Researcher: The binder covers a helical stretch and the neighbouring loops of a Streptomyces peptidoglycan-binding protein, possibly a single domain of it. The binder is a nanobody, numbered sequentially along its chain rather than by an antibody scheme.

Target: MPPSPASPTAPADEPTLRRHDSGPQVVDLQRRLAQLGLWTLPQRGRFDQHLDEAVQWFQAKYGVRGDPPGVYGPATRRRLESLTS

Starting design: QVQLQESGGGLVQPGGSLRLSCAASGFTINDYTMGWFRQAPGKEREFVAASRPSYGITNYADSVKGRFTISTDNAKNTVYLQMNSLNSGDTAVYYCAALKEPRPPWSLSANYDYWGQGTQVTVSS

Predicted starting complex, target first:
């Protein structure tokens, strides 16, 4: 039986995060922004107005295109993850 | 000398619209984050909206998002607040403010460098 061809990695199904979202993926976003000095508040896993502003600032400073301002979508995630651990 | 001068306030019925203007002199608004704040009697001044168009930055308080729009006209060195679907909770003195530091937070009044005198908006039934 021939092996199945390797499928390309599916596009990330990691959720887009936005104002009012919460949970461990929001904590991860806060943690990564903190590595860049862009998040200095507690990492409580709430996507509040301040996190919205921090994401907007990250997008502006690093020239991220393809996601709405303040929305942590695939383009913003890819850029942030490339700069953090 | 830096000055911010608001105008366009007034009396409006619930569901109505107003456009506030804030004419700036002594600095170029494109080099600042421009913000709108409001203060109702007996309450603390609260954030409404902020914009720094040179970075594509805009933010709104949850209570006004979808109803209010901040915009700028660099040729007139003027920032605007279009207010739609007004309700009694929007009654306040509205202040224009300017913040030189581009880093957030943009929603904290204590961070702003310059302030206008305010313009009254009253929403009455």
């Amino acid at each position: 039986m021939p092996p199945s061809p390797a499928s390309p990695t599916a596009p990330a199904d990691e959720p887009t995060l936005r104002r009012h979202d919460s949970g461990p993926q929001v904590v991860d976003l806060q943690r990564r922004l903190a590595q860049l000095g862009l998040w200095t508040l507690p990492q409580r896993g709430r996507f509040d107005q301040h996190l919205d502003e921090a994401v907007q600032w990250f997008q502006a400073k690093y020239g991220v295109r393809g996601d709405p301002p303040g929305v942590y979508g695939p383009a913003t995630r890819r850029r942030l993850e490339s700069l953090t651990s | 000398q830096v000055q911010l001068q608001e105008s366009g306030g007034g009396l409006v019925q619930p569901g109505g619209s107003l456009r506030l203007s804030c004419a700036a002199s002594g600095f170029t608004i494109n080099d600042y984050t421009m913000g709108w704040f409001r203060q109702a009697p007996g309450k603390e001044r609260e954030f409404v909206a902020a914009s720094r168009p040179s970075y594509g930055i805009t933010n709104y308080a949850d209570s006004v998002k979808g109803r209010f729009t901040i915009s700028t006209d660099n040729a007139k060195n003027t920032v605007y607040l279009q207010m739609n679907s007004l309700n009694s909770g929007d009654t306040a003195v509205y202040y224009c403010a300017a913040l030189k530091e581009p880093r957030p937070p943009w929603s904290l009044s204590a961070n702003y460098d310059y302030w206008g005198q305010g313009t009254q908006v009253t929403v009455s039934s």

Modeller: Every structure and outcome here is a computed prediction, with no binding measurements behind it. Initially, the nanobody's CDR2 and CDR3 loops gather around target Glu53 and Trp57, while its framework reaches target Arg19 and Gln49.

Researcher: What does P105A do? That CDR3 proline only grazes target His50 and Glu53.

Modeller: The candidate scores below the starting design and has no reliable pose. With so little contact to lose, the cause may lie in the loop's shape.

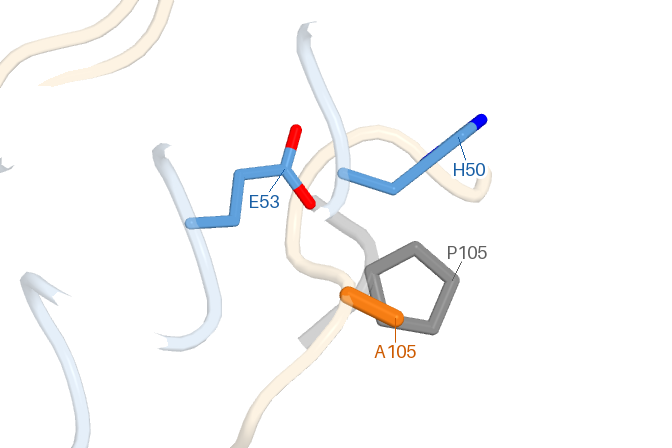
P105A near target His50 and Glu53, with the old side chain gray, the new one orange and target residues blue. Throughout, dashed lines are the polar contacts of just the one model drawn; some don't hold up in repeat predictions, and the text doesn't count them.

Researcher: And T58L in CDR2, where the backbone hydrogen-bonds to target Gln56?

Modeller: It scores level with the running best and is dropped. The hydrogen bond survives, probably because it needs no particular side chain.

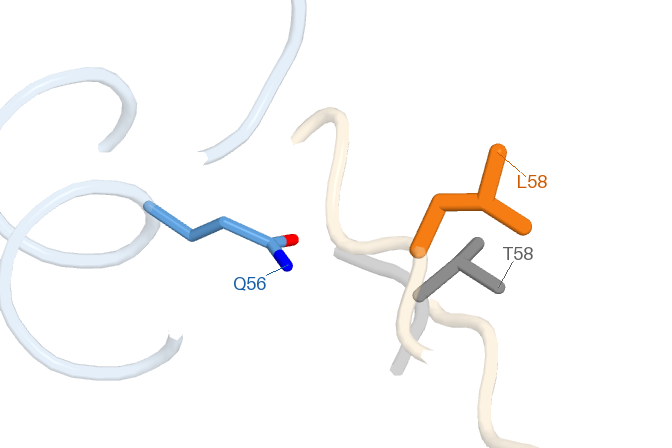
T58L beside target Gln56.

Researcher: What about T58I, at that same backbone contact?

Modeller: The modelled interface is essentially no better or worse, so Thr58 stays. Isoleucine also keeps the bond to target Gln56, suggesting a tolerant position.

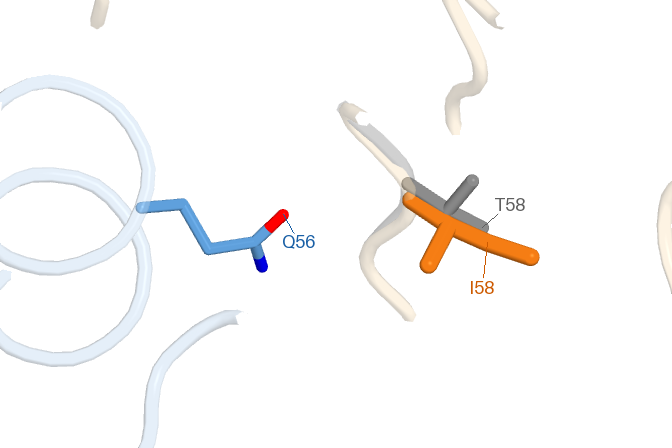
T58I beside target Gln56.

Researcher: Binder Trp106 in CDR3 lies against target Glu53 and Trp57, and its backbone hydrogen-bonds to Glu53. How does W106M fare?

Modeller: It is predicted to improve binding and becomes the running best. Methionine keeps those contacts, although a few others nearby lapse. A slimmer, flexible side chain may fit more easily, but the contacts don't explain the gain.

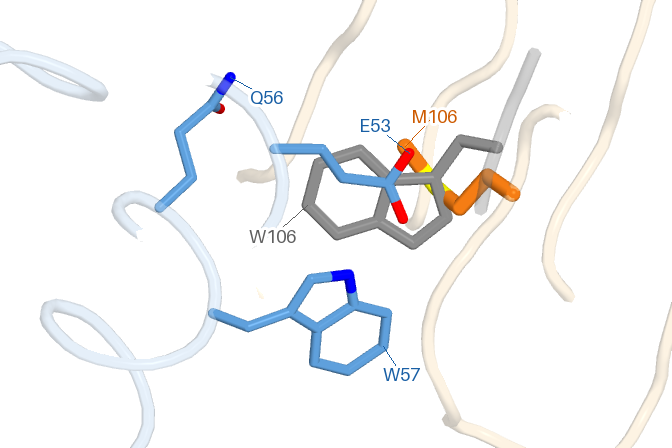
W106M with target Glu53, Gln56 and Trp57.

Researcher: Suppose Y55K, I57L and P105A come together. Binder Tyr55 rests on target Trp57, binder Ile57 on target Gln56, Trp57 and Ala60, and Pro105 brushes target Glu53.

Modeller: The modelled interface deteriorates sharply, leaving no dependable pose. Disturbing the nonpolar cover over target Trp57 could contribute, but the three edits can't be separated.

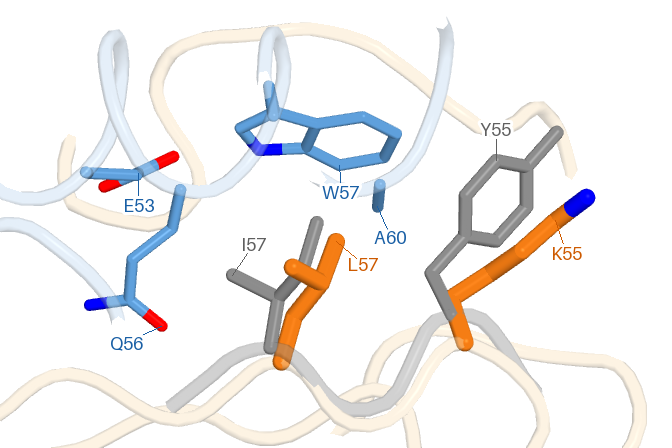
Y55K and I57L with target Gln56, Trp57 and Ala60.

Researcher: And I57F alone, against those same target residues, Gln56, Trp57 and Ala60?

Modeller: That candidate scores far below the running best. No convincing pose emerges, perhaps because a rigid ring is too bulky for the space isoleucine fills.

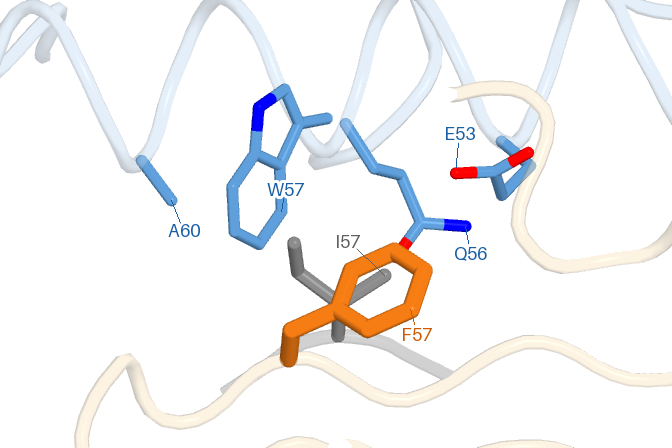
I57F with target Gln56, Trp57 and Ala60.

Researcher: What of N59Q, P102I and R103Y? In CDR2, Asn59 hydrogen-bonds to target Arg19, Glu53 and the Gln49 backbone. In CDR3, Pro102 sits against target Trp57, which Arg103 scarcely reaches.

Modeller: Together they are predicted to impair binding severely, and the pose becomes uncertain. Glutamine's extra length might misplace the hydrogen bonds, though either CDR3 edit could be responsible.

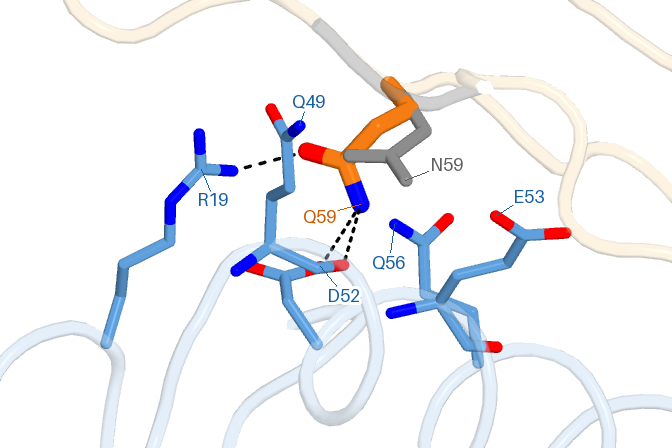
N59Q with target Arg19, Gln49 and Glu53.

Researcher: Take I57L, N59D and S107M. Binder Ile57 and Asn59 have the contacts just described, and Ser107 in CDR3 hydrogen-bonds to target His50.

Modeller: This combination falls far below the running best, without a trustworthy pose. Aspartate would bring negative charge beside target Glu53, a plausible problem that this candidate doesn't isolate.

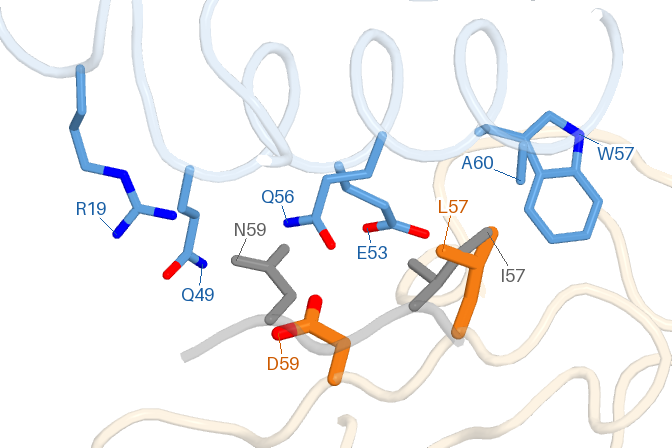
I57L and N59D with target Arg19, Glu53 and Trp57.

Researcher: How about S107I, changing only the serine bonded to target His50?

Modeller: The modelled interface deteriorates. Isoleucine leans on His50 but offers no side-chain hydrogen bond, and that packing apparently doesn't compensate.

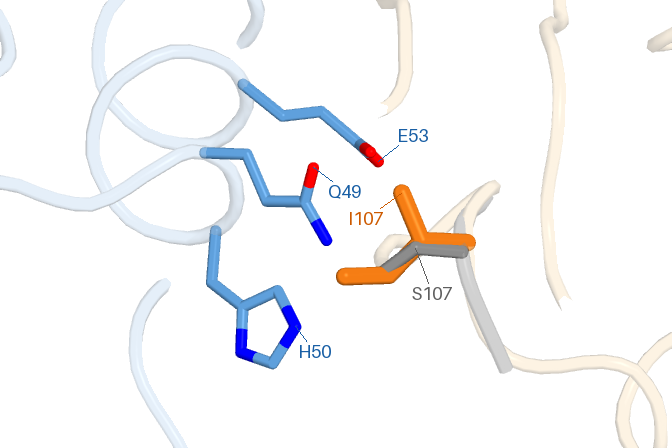
S107I with target Gln49, His50 and Glu53.

Researcher: And N59P, at the asparagine linking target Arg19, Gln49 and Glu53?

Modeller: A large loss of binding is predicted, with no settled pose. Proline removes the side-chain amide and constrains the backbone, and either could undo this polar network.

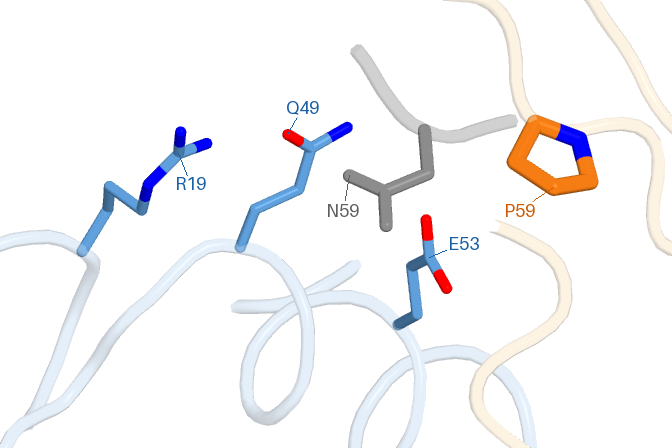
N59P with target Arg19, Gln49 and Glu53.

Researcher: What happens with P102D, where the proline rests on target Trp57?

Modeller: The modelled interface improves greatly, and this becomes the running best. Asp102 still touches Trp57 and adds a salt bridge to target Lys61, the likely source of the gain. The pose also shifts: binder Arg52 meets target Trp57 and Pro105 meets target Leu41, while Thr58 and Asn59 lose their hydrogen bonds to target Gln56 and Gln49, respectively.

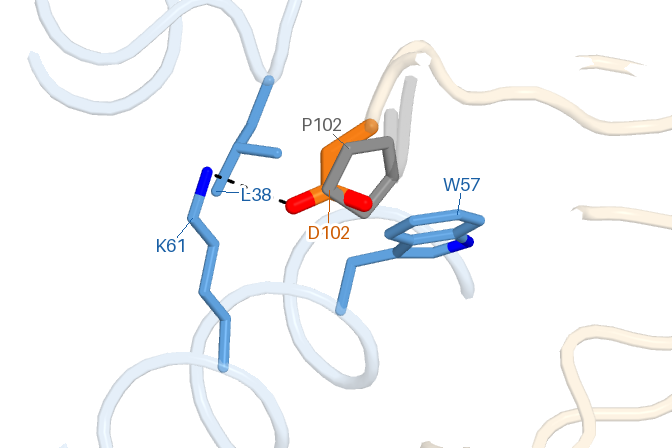
P102D with target Leu38, Trp57 and Lys61, the old binder laid onto the new pose.

Researcher: Binder Pro105 now contacts target Leu41 and His50. What does P105L do?

Modeller: It scores below the running best. Leucine keeps both contacts and adds a backbone hydrogen bond to target Glu53, so the loss has no obvious explanation in this residue's contacts.

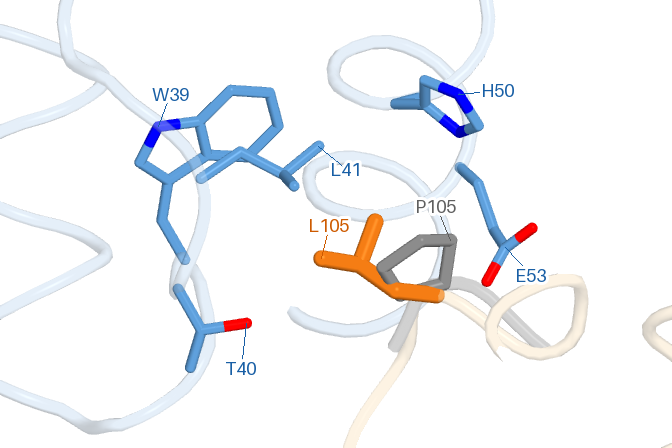
P105L with target Leu41, His50 and Glu53.

Researcher: Consider P53W, P105G and S107Y. Binder Pro53 in CDR2 has no lasting target contact, Pro105 touches target Leu41 and His50, and Ser107 now only skims His50.

Modeller: The candidate scores above the running best, and all three edits carry forward. Gly105 makes a backbone hydrogen bond to target Glu53, Tyr107 lies against target Gln49, and binder Trp53 has no consistent contact. Binder Asn59 trades its bond to target Glu53 for one to Gln56. Glycine's flexibility may help seat the tyrosine, but no single edit can take the credit.

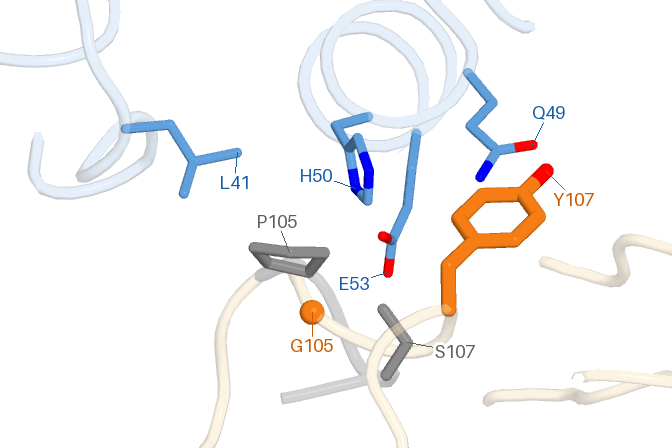
P105G and S107Y with target Leu41, Gln49, His50 and Glu53.

Researcher: What about Y107D, replacing the ring against target Gln49?

Modeller: It is predicted to impair binding heavily, and no reliable pose remains. Aspartate gives up the broad packing surface and may be repelled by nearby target Glu53.

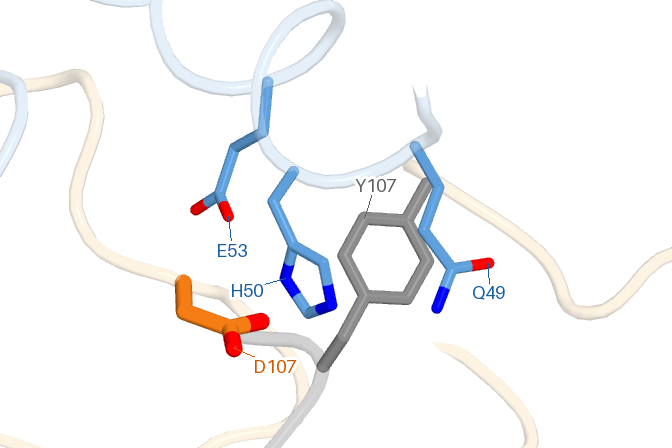
Y107D with target Gln49, His50 and Glu53, the variant laid onto the earlier pose.

Researcher: And R52L, Y107L and L108V together? Binder Arg52 in CDR2 touches target Trp57, while Tyr107 and Leu108 in CDR3 touch target Gln49 and His50, respectively.

Modeller: The modelled interface deteriorates badly. Leu52 still meets Trp57 and Leu107 reaches Gln49 and His50, but Val108 hardly touches His50. Binder Asp102 loses its salt bridge to target Lys61, which may matter more than the one binder Asp62 gains with target Arg19. Which edit causes this is unclear.

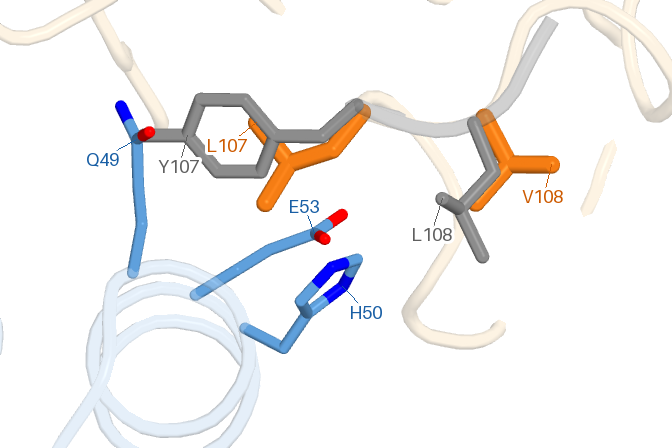
Y107L and L108V with target Gln49, His50 and Glu53.

Researcher: In CDR1, Thr33 just brushes target Trp57. How does T33I fare?

Modeller: Far below the running best is where it scores. Isoleucine does pack against Trp57, but the salt bridge to target Lys61 disappears, as does binder Pro104's contact with target Glu53. The added bulk may displace CDR3.

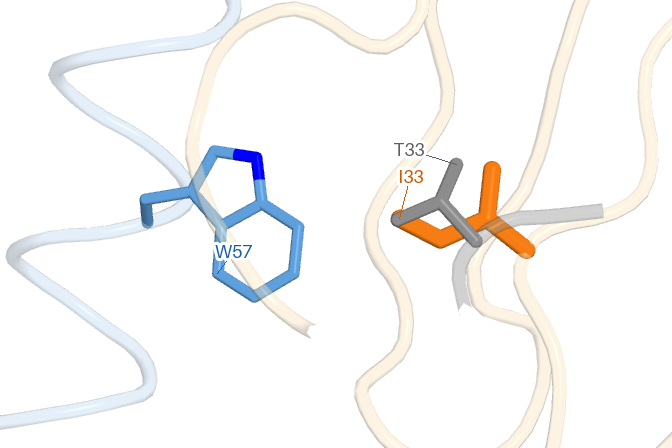
T33I beside target Trp57.

Researcher: Binder Pro104 in CDR3 nestles among target Leu38, Glu53, Ala54 and Trp57. What does P104S do?

Modeller: The edit is predicted to impair binding. Serine keeps Glu53 and Ala54 but loses Leu38 and Trp57, suggesting that this largely nonpolar patch suits proline's ring.

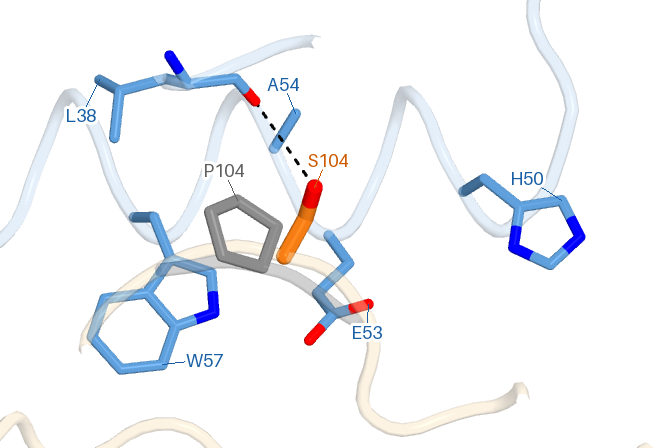
P104S with target Leu38, Glu53, Ala54 and Trp57.

Researcher: And P104N, among those same four target residues?

Modeller: The modelled interface deteriorates steeply. Asparagine hydrogen-bonds to the backbone of target Leu38 and touches the other three, yet the salt bridge to target Lys61 is lost. As with serine, a polar, less rigid residue seems to hold the loop less well.

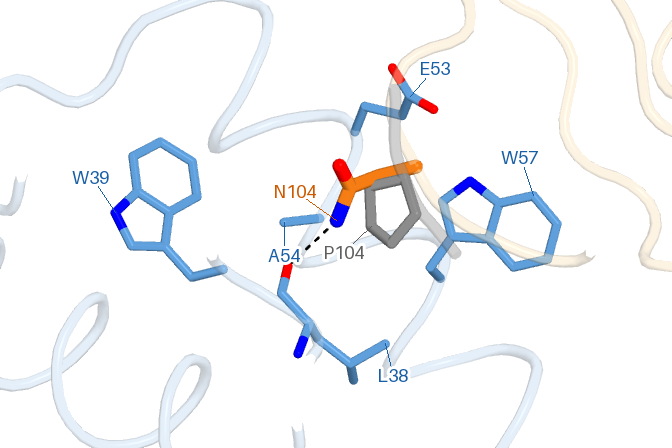
P104N with target Leu38, Glu53, Ala54 and Trp57.

Researcher: Which design is best overall?

Modeller: The one carrying P53W, P102D, P105G, W106M and S107Y. It scores far above the start, with a confidently predicted interface.

Final design: QVQLQESGGGLVQPGGSLRLSCAASGFTINDYTMGWFRQAPGKEREFVAASRWSYGITNYADSVKGRFTISTDNAKNTVYLQMNSLNSGDTAVYYCAALKEDRPGMYLSANYDYWGQGTQVTVSS

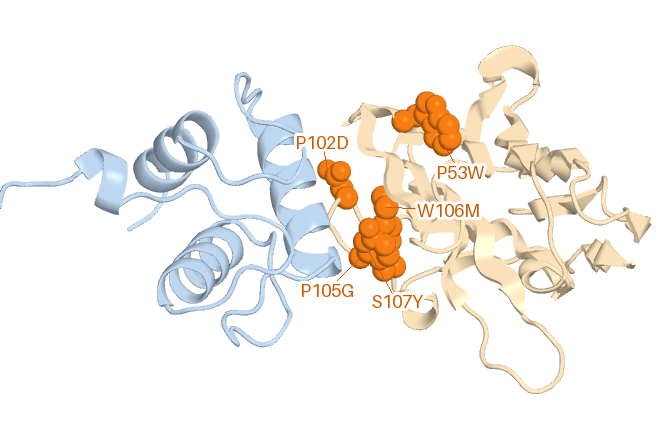
The whole final complex, with the target pale blue, the binder pale orange and side chains that differ from the start as orange spheres.

Researcher: So what does this target want from a binder?

Modeller: The predictions favor a negative charge at binder position 102, paired with target Lys61, and a compact, nonpolar proline at 104 against target Leu38, Ala54 and Trp57. Binder Arg52, Tyr55 and Ile57 also cover that tryptophan, and Asn59 offers an amide to target Gln56. Target Glu53 takes backbone hydrogen bonds from Gly105 and Met106, where a flexible side chain is preferred to tryptophan. Binder Tyr107 and Leu108 supply broad, uncharged surfaces for target Gln49 and His50, although the tyrosine's benefit is seen only in combination.

The predictions disfavor isoleucine at binder position 33, phenylalanine at 57, proline at 59, polar residues at 104, alanine or leucine at 105, and aspartate or isoleucine at 107. Above all, they argue against gaining a local contact at the cost of the salt bridge to target Lys61.